# A minibinder for a Knr4/Smi1-like protein, residue by residue

The target was a Knr4/Smi1-like domain-containing protein from Pseudomonadota.

Target sequence: MHTIKHILEKFSNDPRIDVFPSDSPLPILPNCLSYPPDLAEFYKLCGGAQLFSPKNESISFTILPPQQIKQSNTEIVCTPCDDDISSSWYLICKTYNNDYISIDLSIERSGRCYDSNFEIHGVAGSCPIIALSFKELLMSIYTSDGDDIFWRNRNYGDAYD

Starting binder: RFDMPPEELRGLAERANERALRFLIRKQDLVIASAREKGDEEKLREAIEARDLFIRLYEERRR

In silico complex, binder last:
Amino acid sequence: MHTIKHILEKFSNDPRIDVFPSDSPLPILPNCLSYPPDLAEFYKLCGGAQLFSPKNESISFTILPPQQIKQSNTEIVCTPCDDDISSSWYLICKTYNNDYISIDLSIERSGRCYDSNFEIHGVAGSCPIIALSFKELLMSIYTSDGDDIFWRNRNYGDAYD
Amino acid sequence: RFDMPPEELRGLAERANERALRFLIRKQDLVIASAREKGDEEKLREAIEARDLFIRLYEERRR
Repeated sequence: MHTIKHILEKFSNDPRIDVFPSDSPLPILPNCLSYPPDLAEFYKLCGGAQLFSPKNESISFTILPPQQIKQSNTEIVCTPCDDDISSSWYLICKTYNNDYISIDLSIERSGRCYDSNFEIHGVAGSCPIIALSFKELLMSIYTSDGDDIFWRNRNYGDAYD
Repeated sequence: RFDMPPEELRGLAERANERALRFLIRKQDLVIASAREKGDEEKLREAIEARDLFIRLYEERRR
């Protein structure tokens, strides 16, 4: 639907959004993983973004700078969990309450985003898919206007299905 | 949501399969370590009780 350049134009013209400069490369991935093209294009053009302000009681989101993009399991549960499908999940967004959204960098599930809040991260059957691509994640946050947890009524199924 | 109520956490664990319970146990280990560091005795007790329950459920799933 939208190109990454179009989405970044929307972000740059919105006073509620702070787009970070592009000053660091994306981290090197293991050979079995890859960045989806939309994510790669985004980080060529900027270094992340702050969408909405935590100071206004808005539901705000930080699209992480490259330095904070790393395997979700090492941050959330302090171990890689190499035998689990979550081993391909990387941090991509930090929410207003300091929880995370993960993105799947496996070839098989490329670009799926998951609710990785501490309580449900890695819990098969209770860990929802919240977006089907990085581009969809960006637009879902933008259209939420900071008013709602946009995936609360979304039904893309469970990360482990 | 910031913290899951204990009843809700127990419900999650009761529905969880073996794999999910490994994650739940690991998370309680982290909560225990943090509660000890901060001296939060109530949180420490709650986390230990939750962890013990999750281990029992884990063993049940393995049978």

Every structure and outcome here was predicted, and none was measured.

## The second helix and the N-terminal loop

Owing to the substitution of binder leucine 30 to glutamine, the complex was predicted to weaken sharply. Leu30, in the second helix, had rested against the target's Val77, Cys78 and Phe118, and the variant could not be placed reliably. A polar amide probably suited that greasy patch poorly. The starting binder remained the incumbent, the best design so far.

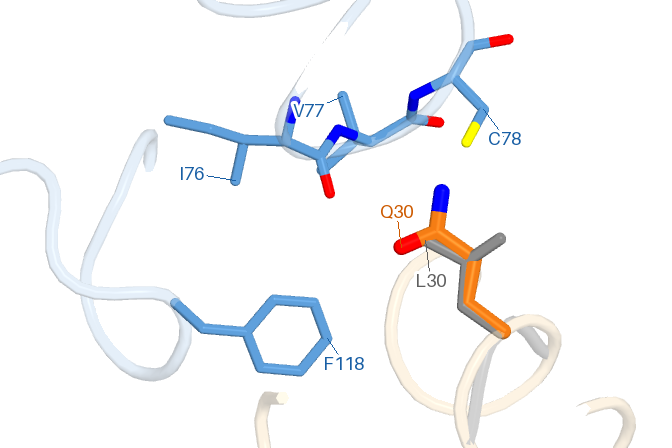
Leucine 30 (gray) to glutamine (orange), overlaid on the earlier pose, with target Ile76, Val77, Cys78 and Phe118 in blue. Throughout, dashed lines are the polar contacts of just the one model drawn; a bond that most other predictions lack is treated as absent in the text.

Phenylalanine 2 to tyrosine, alanine 20 to serine and alanine 33 to glutamate, applied together, yielded a tighter predicted binder. Phe2, in the N-terminal loop, had only grazed target Asn97, whereas Tyr2 hydrogen-bonded to target Asp99 through its own backbone. Ser20 kept alanine's contact with target Val123 and added a hydrogen bond to the Ala124 backbone. Position 33 had no lasting contact either way. Credit could not be divided, and all three entered the incumbent.

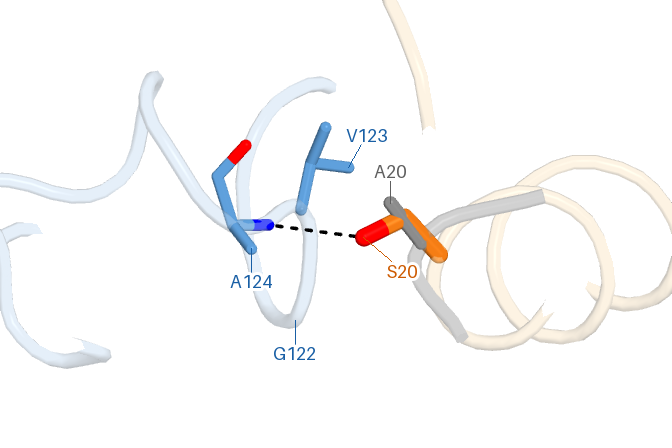
Alanine 20 to serine, beside target Gly122, Val123 and Ala124.

A design with arginine 1 to phenylalanine, methionine 4 to alanine and lysine 27 to arginine was built from the incumbent. It was predicted to be much the weaker binder. Position 1 lost the target's Asn97 and Phe118, and position 4 lost Glu119. Lys27 had hydrogen-bonded to the target backbone at Phe118, Glu119 and His121. Arginine packed against Glu119 but gave up that residue's hydrogen bond, along with packing on Val77 and His121. Any of these losses could have mattered.

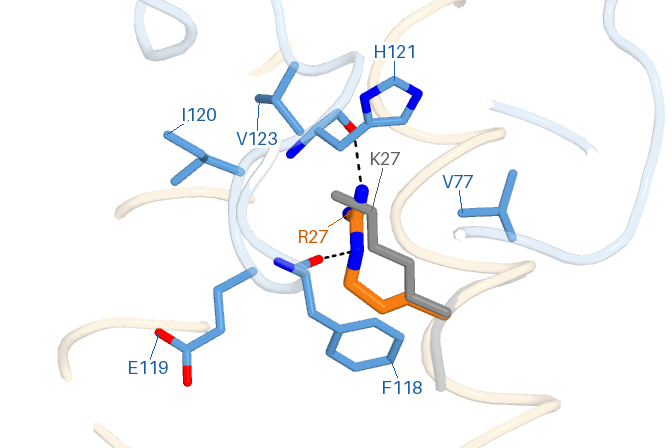
Lysine 27 to arginine, with target Val77, Phe118, Glu119 and His121.

With leucine 24 changed to methionine, the complex was predicted to hold about as well as before. Both side chains lay against target Val123, which apparently accepted either flexible hydrophobic partner. The incumbent kept leucine.

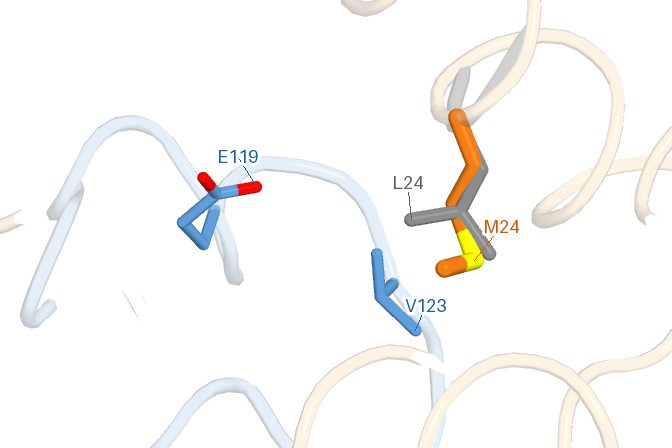
Leucine 24 to methionine, near target Glu119 and Val123.

## Around target Asp84 and Val123

Methionine 4 to serine, arginine 22 to glutamate and phenylalanine 23 to arginine yielded a far looser predicted binder. Phe23 had spread across the target's Val77, Cys81, Asp84, His121 and Gly122. Arg23 formed a salt bridge with Asp84 and a hydrogen bond with Ser86, but left Val77 and His121. Ser4 traded packing on target Glu119 for a hydrogen bond, and position 22 lost a faint touch on Asp83. Losing the aromatic ring was a plausible cause, though it was not isolated.

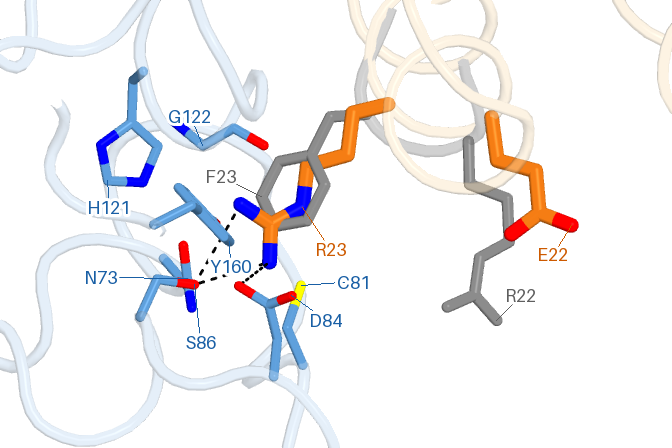
Phenylalanine 23 to arginine and arginine 22 to glutamate, with target Cys81, Asp84, Ser86 and His121.

The arginine 19 to tyrosine design came next, and its predicted binding was much weaker. Arg19 had formed a salt bridge with target Asp84, leaned on Tyr160 and hydrogen-bonded to the Gly122 backbone. Tyrosine held none of these, suggesting that the site needed arginine's positive charge and flexible reach.

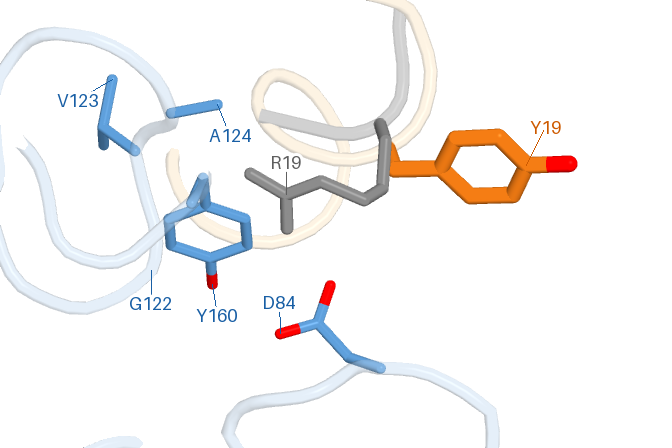
Arginine 19 to tyrosine, with target Asp84, Gly122 and Tyr160.

Owing to tyrosine 2 to phenylalanine, serine 20 to alanine and leucine 24 to isoleucine, the modelled complex weakened. Position 2 exchanged its bond with target Asp99 for packing on Phe118. Ala20 and Ile24 both still met target Val123, but the hydrogen bond to Ala124 disappeared. No single substitution could be blamed.

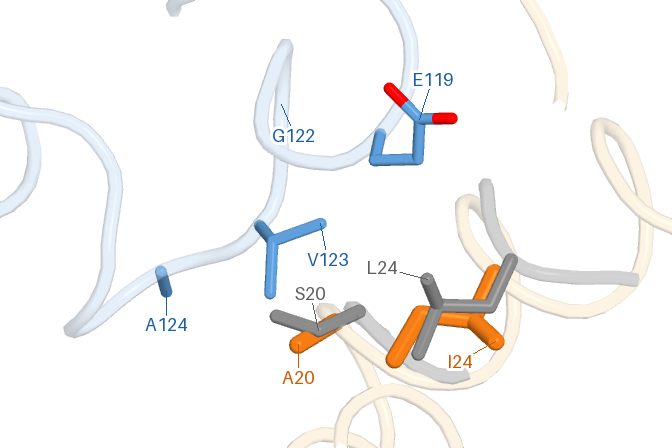
Serine 20 to alanine and leucine 24 to isoleucine, near target Val123 and Ala124.

## The target loop around Glu119

Leucine 12 to tryptophan, in the first helix, yielded a far looser predicted binder. Leucine had touched target Val123, while tryptophan also reached Glu119, Ile120 and Ser126. The broader contact did not explain the result, though the bulky ring may have crowded the space between binder and target.

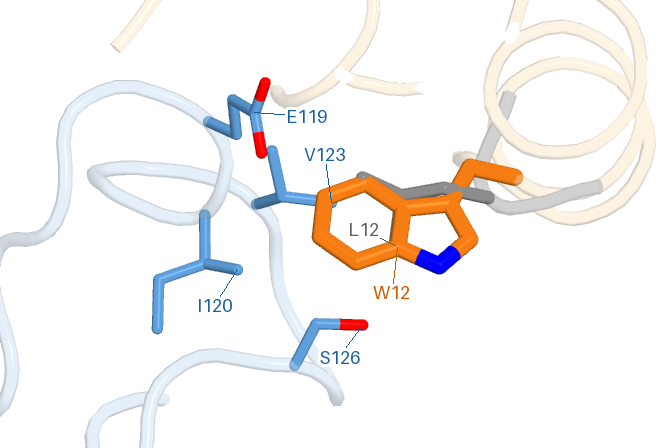
Leucine 12 to tryptophan, with target Glu119, Ile120, Val123 and Ser126.

Another design combined arginine 10 to lysine, lysine 27 to glutamine and glutamate 37 to lysine. It was predicted to bind much more weakly. Positions 10 and 37 had no persistent target contact before or after. Gln27 kept hydrogen bonds to the target's Phe118 and His121 but lost the one to Glu119, along with packing on Val77 and His121. The echo of Arg27 suggested that lysine's compact, charged tip fitted these backbone carbonyls especially well, although neither replacement was tested alone.

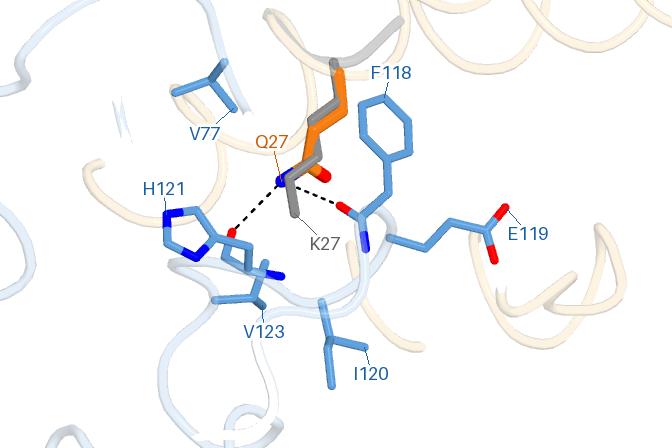
Lysine 27 to glutamine, with target Val77, Phe118, Glu119 and His121.

Owing to glutamine 28 to arginine, the complex was predicted to strengthen. Gln28 had made no lasting target contact, but the longer, positive arginine formed a salt bridge with target Glu119, the likely source of the gain. Binder Leu12 and Lys27 also settled against Glu119, while Lys27 stopped packing on His121. This design became the incumbent.

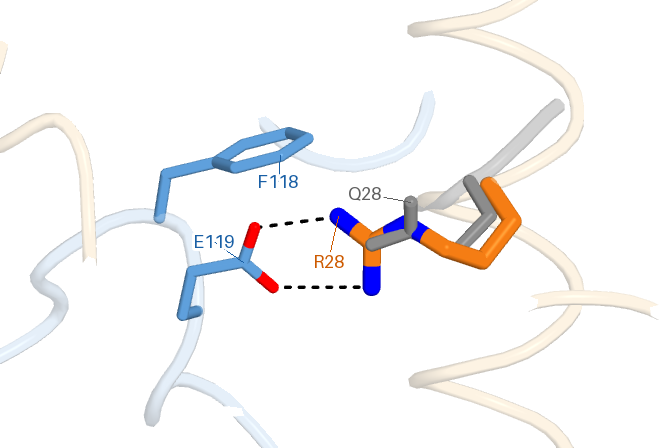
Glutamine 28 to arginine, beside target Phe118 and Glu119.

Serine 20 to alanine, applied alone, yielded a binder predicted to be roughly equivalent to the incumbent. Contact with target Val123 survived and the hydrogen bond to Ala124 vanished, so that bond apparently contributed little. Serine was retained.

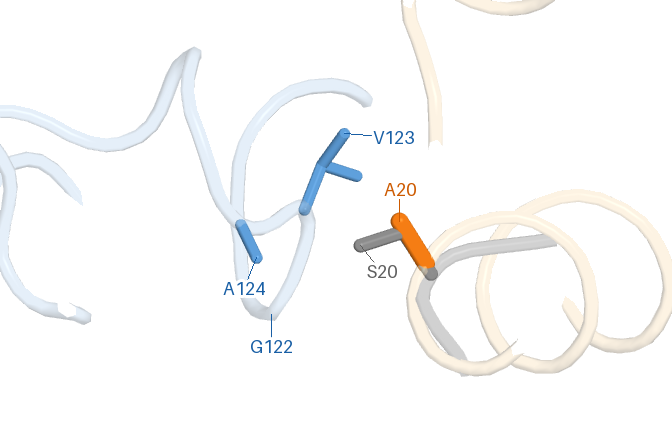
Serine 20 to alanine, with target Gly122, Val123 and Ala124.

The methionine 4 to valine design was built from the same incumbent and was the weaker binder in prediction. Valine still touched target Glu119, but binder Arg1 lost its backbone hydrogen bond with target Asn97. The shorter, branched side chain may have shifted the N-terminal loop.

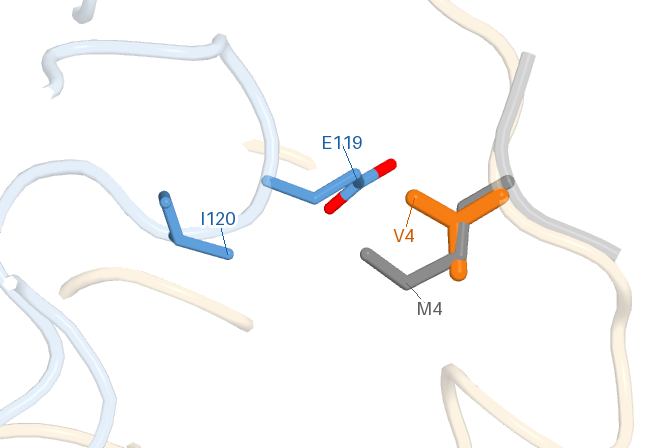
Methionine 4 to valine, near target Glu119 and Ile120.

With leucine 12 changed to threonine, the modelled complex weakened. Leucine had nestled against the target's Glu119 and Val123, whereas threonine only brushed Val123 and Ser126. Taken with tryptophan, this suggested a space best filled by a medium-sized hydrophobic residue.

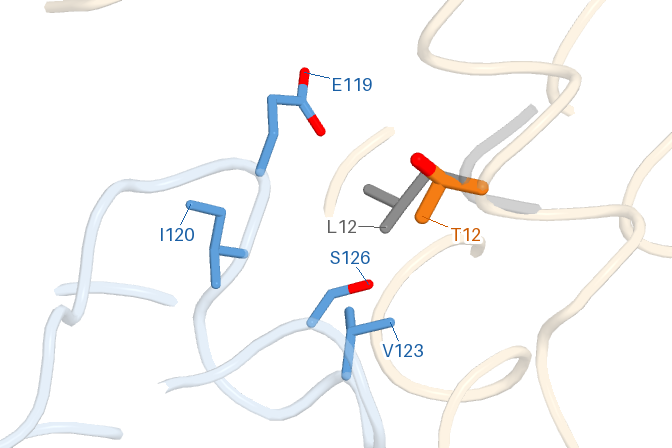
Leucine 12 to threonine, with target Glu119, Ile120, Val123 and Ser126.

Arginine 28 to asparagine yielded a far looser predicted binder. Short and neutral, asparagine lost the salt bridge with target Glu119, and binder Arg26 also lost its hydrogen bonds to the target backbone at Val77 and Cys78. Since neither glutamine nor asparagine engaged Glu119, length and positive charge together seemed to matter.

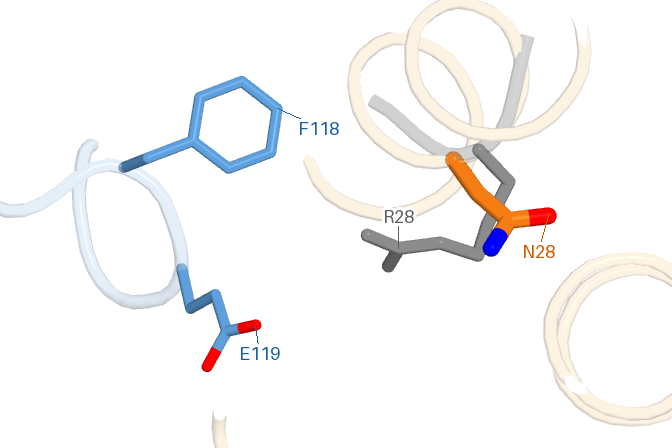
Arginine 28 to asparagine, beside target Phe118 and Glu119.

## Across the loop and helices

A design with tyrosine 2 to phenylalanine, leucine 9 to methionine and serine 20 to alanine was predicted to be weaker than the incumbent. Phe2 kept the backbone bond to target Asp99 and packed against Tyr96 and Asn97. Met9, like leucine, touched target Glu119, although binder Leu12 no longer did. Ala20 lacked the bond to target Ala124, but that substitution had made little difference alone. Suspicion therefore fell on positions 2 and 9, without a clear explanation from the contacts.

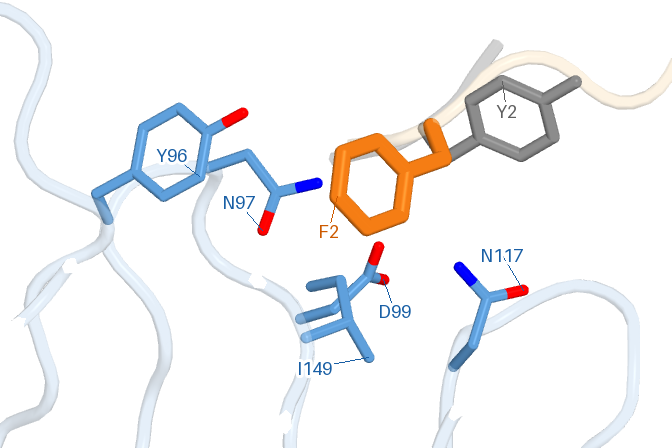
Tyrosine 2 to phenylalanine, with target Tyr96, Asn97 and Asp99.

Owing to leucine 9 to aspartate, arginine 22 to lysine and leucine 24 to serine, the complex was predicted to weaken greatly, and no trustworthy pose emerged. Arg22 had lacked a stable target contact. Asp9 may have been repelled by target Glu119, and Ser24 removed a hydrophobic partner of Val123, but their effects could not be separated.

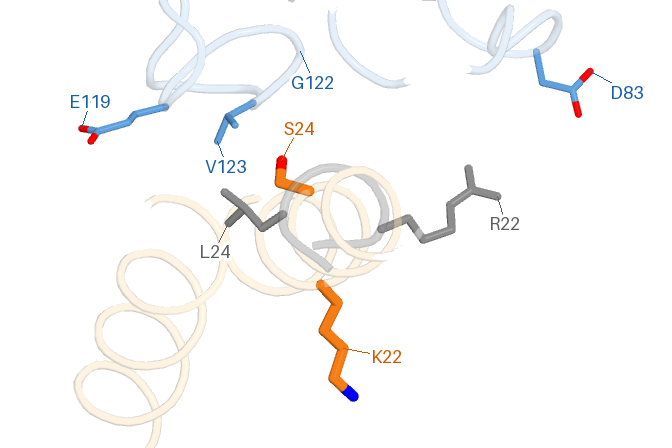
Leucine 24 to serine and arginine 22 to lysine, with target Asp83, Glu119 and Val123.

## The whole interface

The best design carried phenylalanine 2 to tyrosine, alanine 20 to serine, glutamine 28 to arginine and alanine 33 to glutamate. It was predicted to bind far better than the start, with a confidently modelled interface.

Final binder: RYDMPPEELRGLAERANERSLRFLIRKRDLVIESAREKGDEEKLREAIEARDLFIRLYEERRR

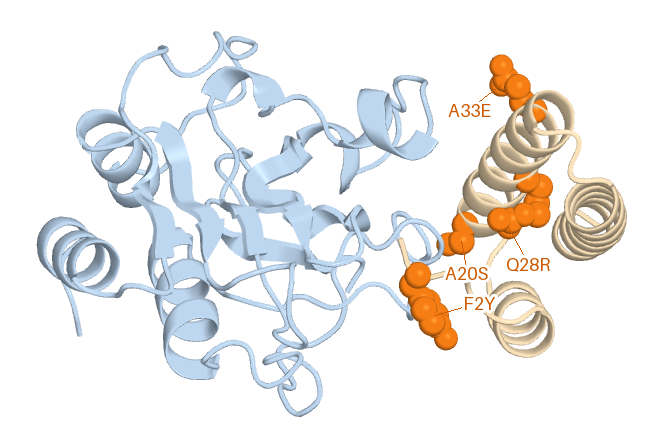
The final complex, with the target pale blue, the binder pale orange and the substituted side chains as orange spheres.

The predictions favored long, positive side chains on the binder's second helix: Arg19 for target Asp84, Arg28 for target Glu119 and, less directly tested, Lys27 for the target backbone at Phe118, Glu119 and His121.

They also favored hydrophobic packing, with binder Leu30 and probably Phe23 around target Val77, and binder Leu12 and either leucine or methionine at 24 against target Val123. Position 20 accepted serine or alanine. In the N-terminal loop, Met4 was preferred, and Tyr2 more tentatively.

The choices to avoid were neutral residues at binder positions 19 and 28, a polar residue at 30, a bulky or small polar one at 12, and shortening Met4. Designs that replaced Phe23 or Lys27 also fared poorly in prediction, though always alongside other substitutions.